Fitting an antibody to a MoaD/ThiS family protein

The binder covers a surface made of helical residues, a largely hydrophobic patch of strands and a glycine-rich C-terminal tail. This surface belongs to the target, a MoaD/ThiS family protein from Chloroflexota, and the binder is an antibody Fv.

Target sequence: MRPKVKFILAGLLSKYAQGRREVEIEGGLTVERALEVLGIPSPMVGIVLVNGVQVTKDYFLQGDEVVKLVPLIGGG

Starting binder: VH: QVQLVQSGAEVKKPGASVKVSCKASGYTFTLSLMNWVRQAPGQGLEWIGWILPLNGETKYNEKFKGRVTMTRDTSISTAYMELSRLRSDDTAVYYCATLPLEEEYLFMYWGQGTLVTVSS VL: DIQMTQSPSSLSASVGDRVTITCKASQNVDFFLAWFQQKPGKAPKALIYSASNLKSGVPSRFSGSGSGTDFTLTISSLQPEDFATYYCQQLYSKPLTFGQGTKLEIK

In silico complex, binder last:
Amino acid sequence: MRPKVKFILAGLLSKYAQGRREVEIEGGLTVERALEVLGIPSPMVGIVLVNGVQVTKDYFLQGDEVVKLVPLIGGG
Amino acid sequence: QVQLVQSGAEVKKPGASVKVSCKASGYTFTLSLMNWVRQAPGQGLEWIGWILPLNGETKYNEKFKGRVTMTRDTSISTAYMELSRLRSDDTAVYYCATLPLEEEYLFMYWGQGTLVTVSS
Amino acid sequence: DIQMTQSPSSLSASVGDRVTITCKASQNVDFFLAWFQQKPGKAPKALIYSASNLKSGVPSRFSGSGSGTDFTLTISSLQPEDFATYYCQQLYSKPLTFGQGTKLEIK
Repeated sequence: MRPKVKFILAGLLSKYAQGRREVEIEGGLTVERALEVLGIPSPMVGIVLVNGVQVTKDYFLQGDEVVKLVPLIGGG
Repeated sequence: QVQLVQSGAEVKKPGASVKVSCKASGYTFTLSLMNWVRQAPGQGLEWIGWILPLNGETKYNEKFKGRVTMTRDTSISTAYMELSRLRSDDTAVYYCATLPLEEEYLFMYWGQGTLVTVSS
Repeated sequence: DIQMTQSPSSLSASVGDRVTITCKASQNVDFFLAWFQQKPGKAPKALIYSASNLKSGVPSRFSGSGSGTDFTLTISSLQPEDFATYYCQQLYSKPLTFGQGTKLEIK
């Protein structure tokens, strides 16, 4: 059983997570796959920060990371 | 409390350049796009472009490409928009505006506006 | 680019009237639609975010509805301070496009 990954969702993105601003899922997947599991459309996410560091959506999440999802809604 | 404070009004001749500043406070400056929007007298709002202060990435409205440059100084939480080769139809109020990531409710915060007048 | 078309472009109304302003997007913007009020010489002021959510401090006579491509701003009983220009803006994709505005004037 892998440790969980914590996702921090801006208010906009929380609409895709039933209003939750923070969600956790089991590690062992890429950011892109995690977005699918969370039901967040990948195009709505512009920047991914893993423990404060910008990564691509191909980044593999082991578990215990804090992932901030930054939408580019303010500029598309 | 989110606040965007812009530099003062400017009067310019055709062919000159103008650089407007926007100092931000009350949110995480680096993680939210800073947009620039203008409004000519009696007209609607026109999007110019954005900058992401984290890495300096920009996107410009094609209408302004070649004439606009957006920059920032993260050490003083300040964004800049420079418009070159000014013409009389560039006379407008220029606003900075942002959508802070921390906000639960999604609405845009605006600077007070900077009037740029271009006249011969 | 997503085009935002407001209707009407202008209207005259009296204090106490119910006013409806519509905004149509050229493609789906889900609920990523904001409404702004602007008075002459002032920056735009947010009223509604996410299509239907009233910003704190905005009077309850303002309401928003819609999703996808068709959106409505309603003022249930006009007050003197409501005479202004109203804009919709999509926040779905760049460029962040605005409607052309609706000027609301006193009759």

All structures and binding changes here are computed predictions, not measurements. Numbering is sequential along each chain, without an antibody scheme. Binder residues are labelled heavy-chain or light-chain, and the rest are the target's. Each trial modifies the incumbent, the best design so far, and is compared with it.

In the model, does heavy-chain p.Leu54Phe tighten or loosen the complex? Neither, and the incumbent stays. The leucine in CDR-H2 only grazes target Gln54, whereas phenylalanine rests against Ile47 and Gln54. The pose shifts, adding contacts with Ile73 and Arg21 but losing one with Leu49, so gains and losses may cancel.

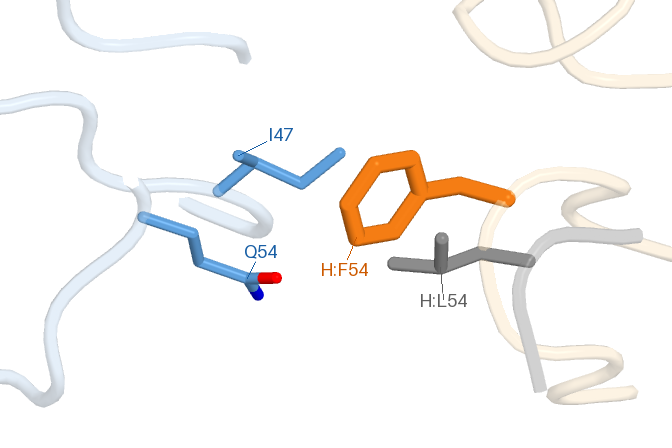
Heavy-chain p.Leu54Phe near target Ile47 and Gln54, with the old binder laid onto the new pose, the old side chain gray, the new one orange and target residues blue. Throughout, dashed lines are the polar contacts of just the one model drawn; the discussion ignores those that don't recur across predictions.

Would light-chain p.Lys94Asn be a step backward? No, it is a predicted step forward and becomes the incumbent. The lysine in CDR-L3 merely brushes Gly75, while asparagine sits against Gly74 and hydrogen-bonds to its backbone. Glycine offers only backbone to bond with, which probably suits a short amide. Elsewhere, heavy-chain Glu102 gains a salt bridge to Lys68 as heavy-chain Glu104 loses one to Arg21.

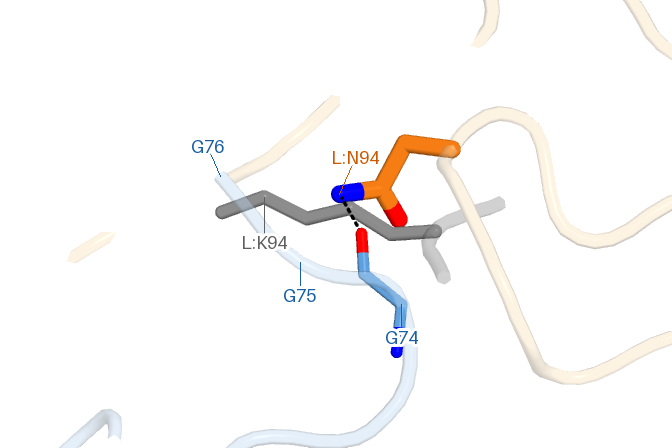
Light-chain p.Lys94Asn beside target Gly74, Gly75 and Gly76.

Judge heavy-chain p.Leu52Val/p.Leu54Pro with light-chain p.Tyr92Leu/p.Leu96Ile: does predicted binding drop? Yes, sharply. Both CDR-H2 leucines lie against Ile47 in the incumbent, and the two CDR-L3 residues skim the tail glycines. The variant has no reliable pose, so loss of cover over Ile47 is only one possible cause.

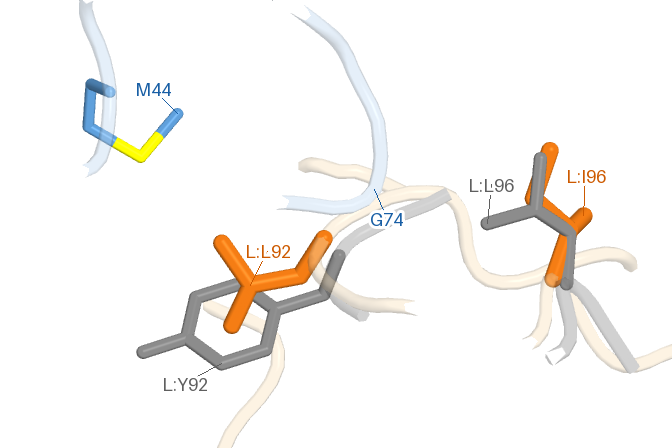
Light-chain p.Tyr92Leu/p.Leu96Ile laid onto the earlier pose, near target Met44 and Gly74.

Does heavy-chain p.Leu101Thr/p.Glu102Arg weaken or strengthen the modelled association? It weakens it. In the incumbent's CDR-H3, the leucine contacts Val70 and Ile73, and the glutamate pairs with Lys68. The variant cannot be placed confidently. Arginine might repel Lys68, but its effect cannot be separated from the threonine's.

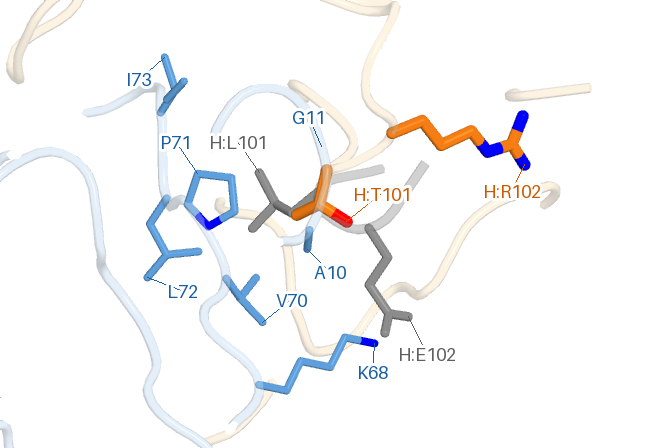
Heavy-chain p.Leu101Thr/p.Glu102Arg with target Lys68, Val70 and Ile73.

Is heavy-chain p.Glu57Asp/p.Leu99Gly likely to harm binding? Yes, the predicted harm is large. The CDR-H2 glutamate hardly reaches Leu72, while the CDR-H3 leucine presses on Ile73. Glycine would remove that hydrophobic contact and could loosen the loop, though there is no dependable pose to confirm this.

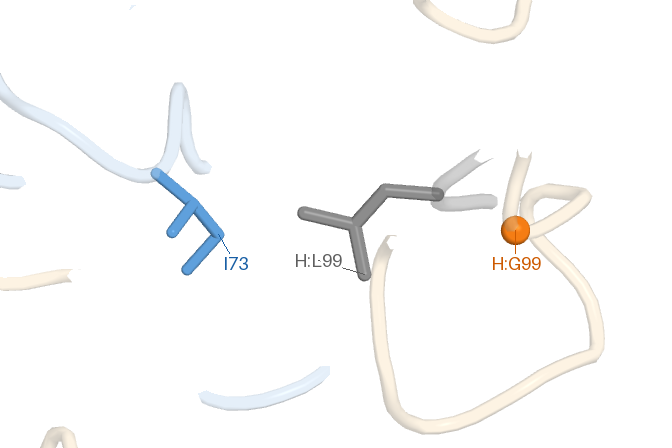
Heavy-chain p.Leu99Gly laid onto the earlier pose, beside target Ile73.

Does light-chain p.Asn53Asp reduce predicted affinity? No, it leaves it about as is, and the mutation is not kept. The CDR-L2 asparagine has no consistent partner, whereas aspartate forms a salt bridge with Lys15. New hydrogen bonds also reach the Gly75 and Gly76 backbone. The contacts do not explain why these additions bring no benefit.

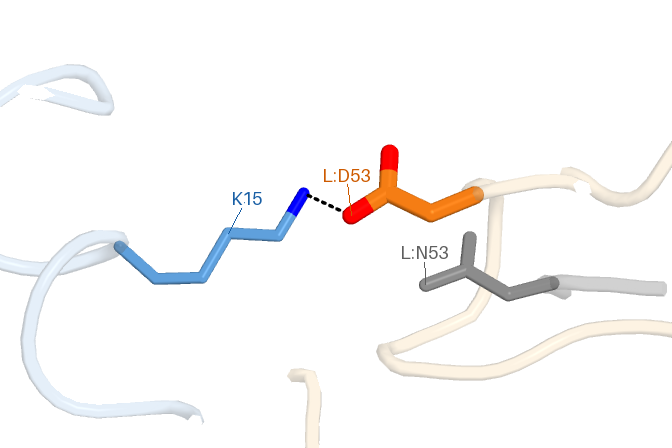
Light-chain p.Asn53Asp near target Lys15.

In the model, does heavy-chain p.Leu52Gly with light-chain p.Ser93Thr tighten or loosen the complex? It loosens it greatly, leaving no trustworthy pose. The original leucine covers Ile47, while the serine only brushes Gly74. Removing the leucine side chain seems the likelier cause, but neither mutation is tested alone.

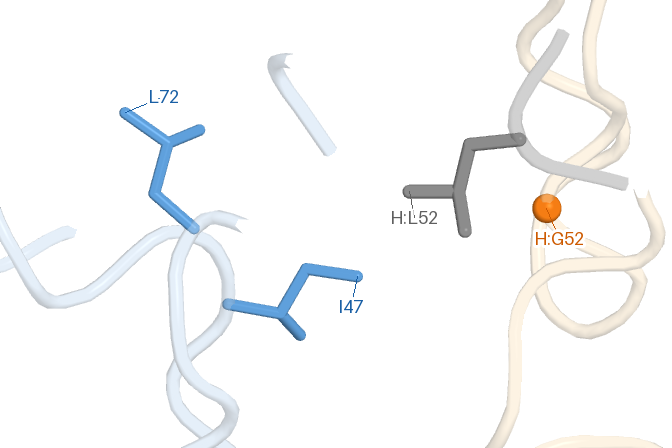
Heavy-chain p.Leu52Gly with target Ile47 and Leu72.

Would light-chain p.Leu91Thr be a step backward? Yes, predicted binding worsens greatly. This CDR-L3 leucine touches Ile73 and Gly74 only lightly, yet with threonine the model finds no convincing placement. Such faint contacts do not account for so large a loss. Perhaps a polar, beta-branched residue disturbs the loop that receives the tail.

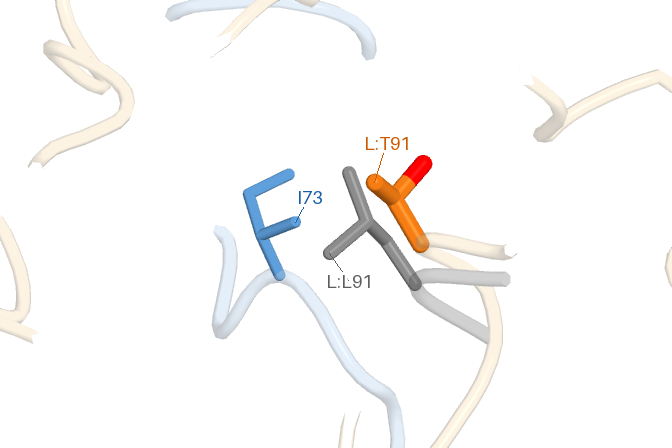
Light-chain p.Leu91Thr beside target Ile73.

Judge heavy-chain p.Leu101Ala/p.Leu106Pro: does predicted binding drop? No, it climbs steeply, and this pair enters the incumbent. Alanine meets Pro71 where leucine met Val70 and Ile73, and proline keeps its predecessor's contact with Ile73. Heavy-chain Leu31, Trp50 and Leu52 gain contacts with target Ile47, Gly75 and Leu72, respectively. A less bulky, stiffer CDR-H3 may let neighbouring loops settle closer, but the credit belongs to the pair.

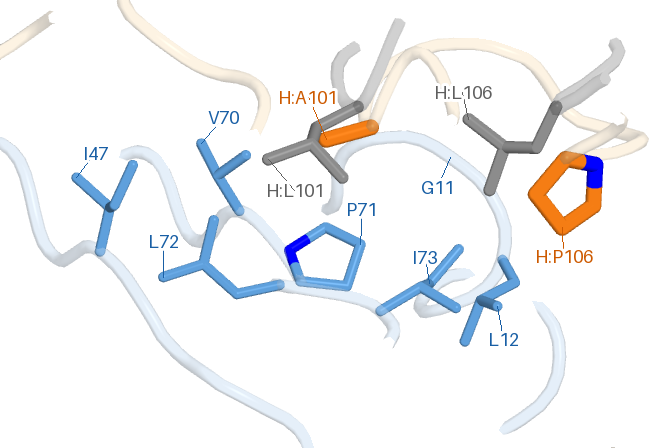
Heavy-chain p.Leu101Ala/p.Leu106Pro with target Val70, Pro71 and Ile73.

Does light-chain p.Phe32Tyr weaken or strengthen the modelled association? It weakens it. Either ring in CDR-L1 lies against Met44, so the contacts offer no clear reason. The added hydroxyl may give up water without finding a partner in this pose.

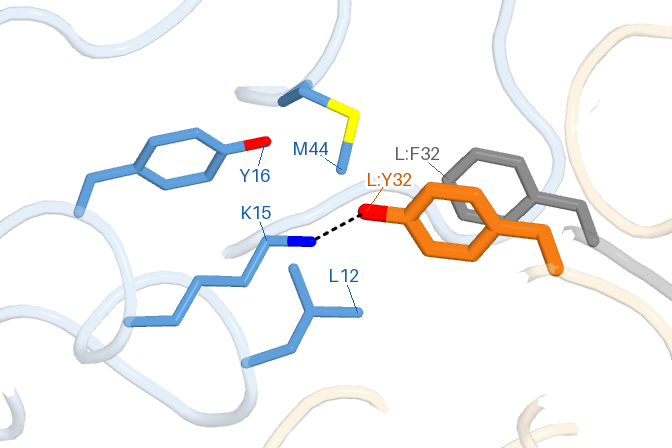
Light-chain p.Phe32Tyr among target Leu12, Lys15, Tyr16 and Met44.

Is heavy-chain p.Glu103Asp likely to harm binding? Yes, severely, according to the prediction. The CDR-H3 glutamate skims Gly11 and Leu12, and aspartate skims only Gly11. Although the charge is unchanged, the pose shifts, trading contacts at Val70, Leu72 and Gly75 for others at Leu12, Lys15 and Ile73. That rearrangement may matter more than the local change.

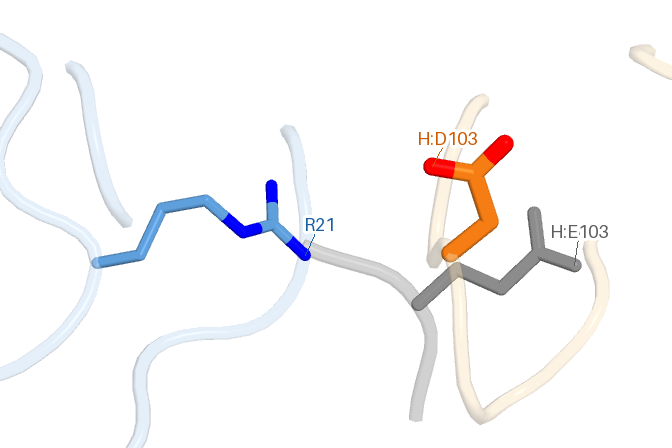
Heavy-chain p.Glu103Asp near target Arg21, with the old binder laid onto the new pose.

Does heavy-chain p.Leu31Phe reduce predicted affinity? Yes, it does. The CDR-H1 leucine covers Ile47 and Val70, and phenylalanine reaches Leu49 as well, but heavy-chain Leu52 loses touch with Leu72. The larger ring may gain its contact at a neighbouring loop's expense.

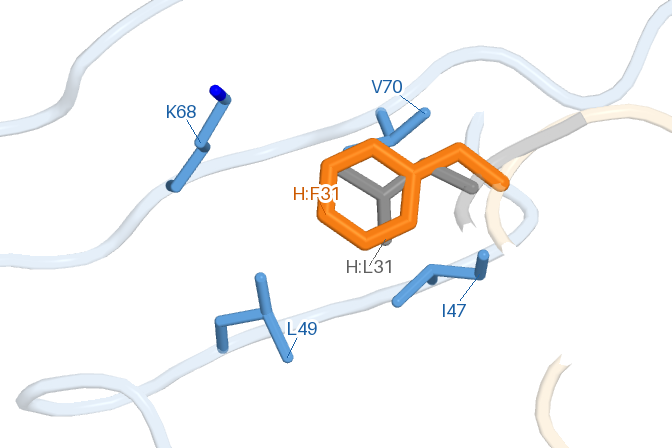
Heavy-chain p.Leu31Phe with target Ile47, Leu49 and Val70.

In the model, does heavy-chain p.Asn55Ile with light-chain p.Leu96Phe tighten or loosen the complex? It loosens it greatly. Isoleucine cannot make the CDR-H2 asparagine's hydrogen bond to Gln54. Phenylalanine gives up the leucine's contact with Gly74 and only grazes Ile73. Either loss could matter, and new light-chain contacts with Leu12 and Lys15 apparently fail to compensate.

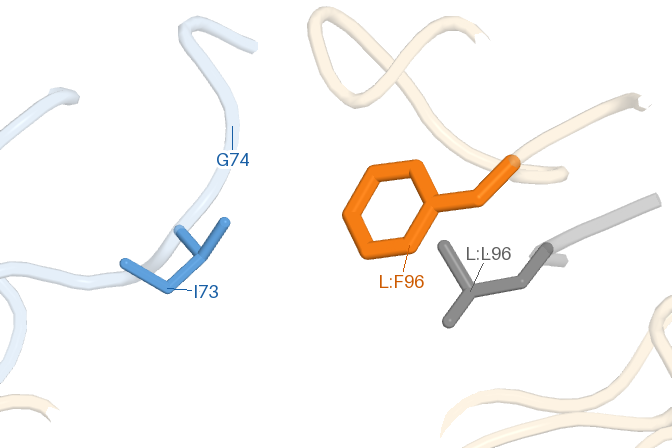
Light-chain p.Leu96Phe beside target Ile73 and Gly74.

Would heavy-chain p.Leu31Ile/p.Leu33Val be a step backward? Yes, predicted binding is far worse. Firm contact with Ile47 and Val70 gives way to glancing touches on Leu49, Lys68 and Val70, and valine loses the second leucine's hold on Leu72. These beta-branched side chains in CDR-H1 seem to lack the necessary shape or reach.

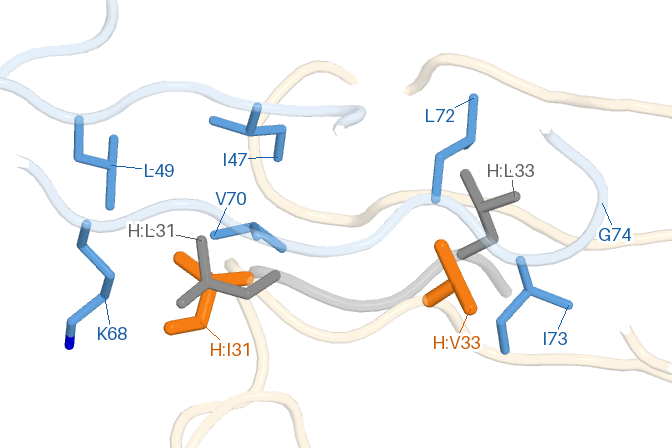
Heavy-chain p.Leu31Ile/p.Leu33Val with target Ile47, Leu49, Val70 and Leu72.

Judge heavy-chain p.Leu33Gln/p.Leu99Ile with light-chain p.Phe31Asp/p.Phe32Tyr: does predicted binding drop? No, it climbs, and all four join the incumbent. In a shifted pose, glutamine exchanges the old Leu72 contact for Ile73 and hydrogen-bonds to its backbone, while isoleucine firms up a faint contact with Ile73. Aspartate forms a salt bridge with Lys15 where phenylalanine had no steady partner. Tyrosine keeps Met44, adds Lys15 and hydrogen-bonds to Tyr16. The same tyrosine was unfavorable alone, so its value probably depends on its neighbours and the pose.

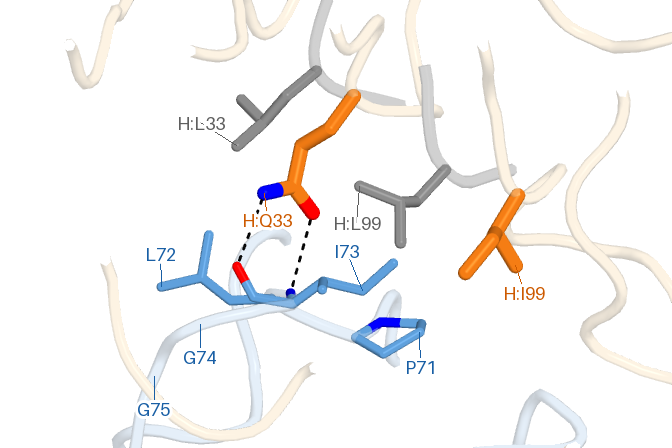
Heavy-chain p.Leu33Gln/p.Leu99Ile along target Pro71 to Gly75.

Does heavy-chain p.Leu54Ser/p.Ile99Met with light-chain p.Ser93His/p.Asn94His weaken or strengthen the modelled association? It weakens it greatly. In the incumbent, the heavy-chain pair contacts Ile47 and Ile73, and the light-chain pair hydrogen-bonds to the backbone of Gly76 and Gly74. Histidines might crowd the tail, but without a reliable pose no single cause can be assigned.

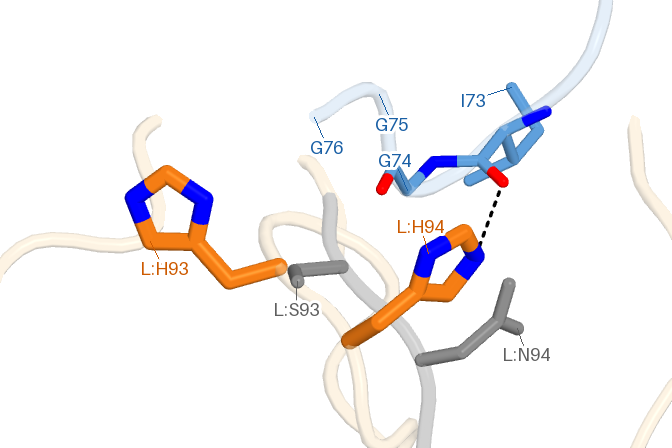
Light-chain p.Ser93His/p.Asn94His along target Ile73 to Gly76.

Is heavy-chain p.Gln33Tyr/p.Leu52Phe with light-chain p.Leu91Thr/p.Ser93Glu likely to harm binding? Yes, the expected harm is large, and the pose becomes uncertain. The replaced residues cover Ile47 and Ile73 and hydrogen-bond to the backbone of Ile73, Gly74 and Gly76. The threonine was very damaging alone, so this result says little about the other three.

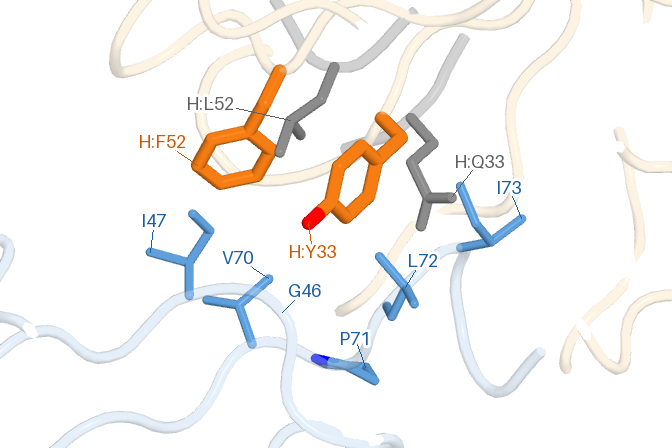
Heavy-chain p.Gln33Tyr/p.Leu52Phe with target Ile47, Leu72 and Ile73.

The best design carries heavy-chain p.Leu33Gln/p.Leu99Ile/p.Leu101Ala/p.Leu106Pro and light-chain p.Phe31Asp/p.Phe32Tyr/p.Lys94Asn. It is predicted to bind far better than the start, with a confidently modelled interface.

Final binder: VH: QVQLVQSGAEVKKPGASVKVSCKASGYTFTLSQMNWVRQAPGQGLEWIGWILPLNGETKYNEKFKGRVTMTRDTSISTAYMELSRLRSDDTAVYYCATIPAEEEYPFMYWGQGTLVTVSS VL: DIQMTQSPSSLSASVGDRVTITCKASQNVDDYLAWFQQKPGKAPKALIYSASNLKSGVPSRFSGSGSGTDFTLTISSLQPEDFATYYCQQLYSNPLTFGQGTKLEIK

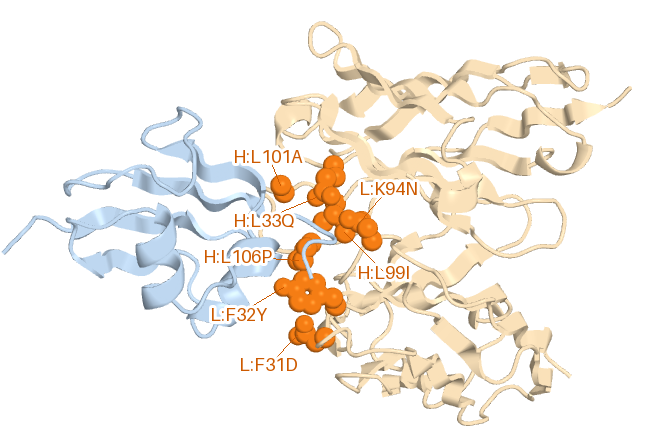
The whole final complex, with the target pale blue, the binder pale orange and side chains that differ from the start as orange spheres.

The predictions favor a binder that holds the target's tail with both hydrophobic contacts and backbone hydrogen bonds. Heavy-chain Ile99 and light-chain Leu91 and Leu96 place aliphatic side chains around target Ile73. Heavy-chain Gln33 and light-chain residues 91 to 94 bond to the tail's backbone, and the short amide of light-chain Asn94 is the only gain isolated by a single mutation.

Over the strands, the favored design keeps leucines at heavy-chain positions 31, 52 and 54 against Ile47, and an acid at heavy-chain 102 facing Lys68. Compact alanine and proline at heavy-chain 101 and 106 are favored together. On the helical side, light-chain Asp31 and Tyr32 suit target Lys15 and Tyr16, with support only as part of a combined change.

The predictions argue against threonine at light-chain 91, aspartate at heavy-chain 103, phenylalanine at heavy-chain 31 and tyrosine introduced alone at light-chain 32. Less directly, they warn against cutting contacting leucines down to glycine. An extra salt bridge or a larger ring does not by itself improve predicted binding, so each mutation should be judged by what happens across the whole interface.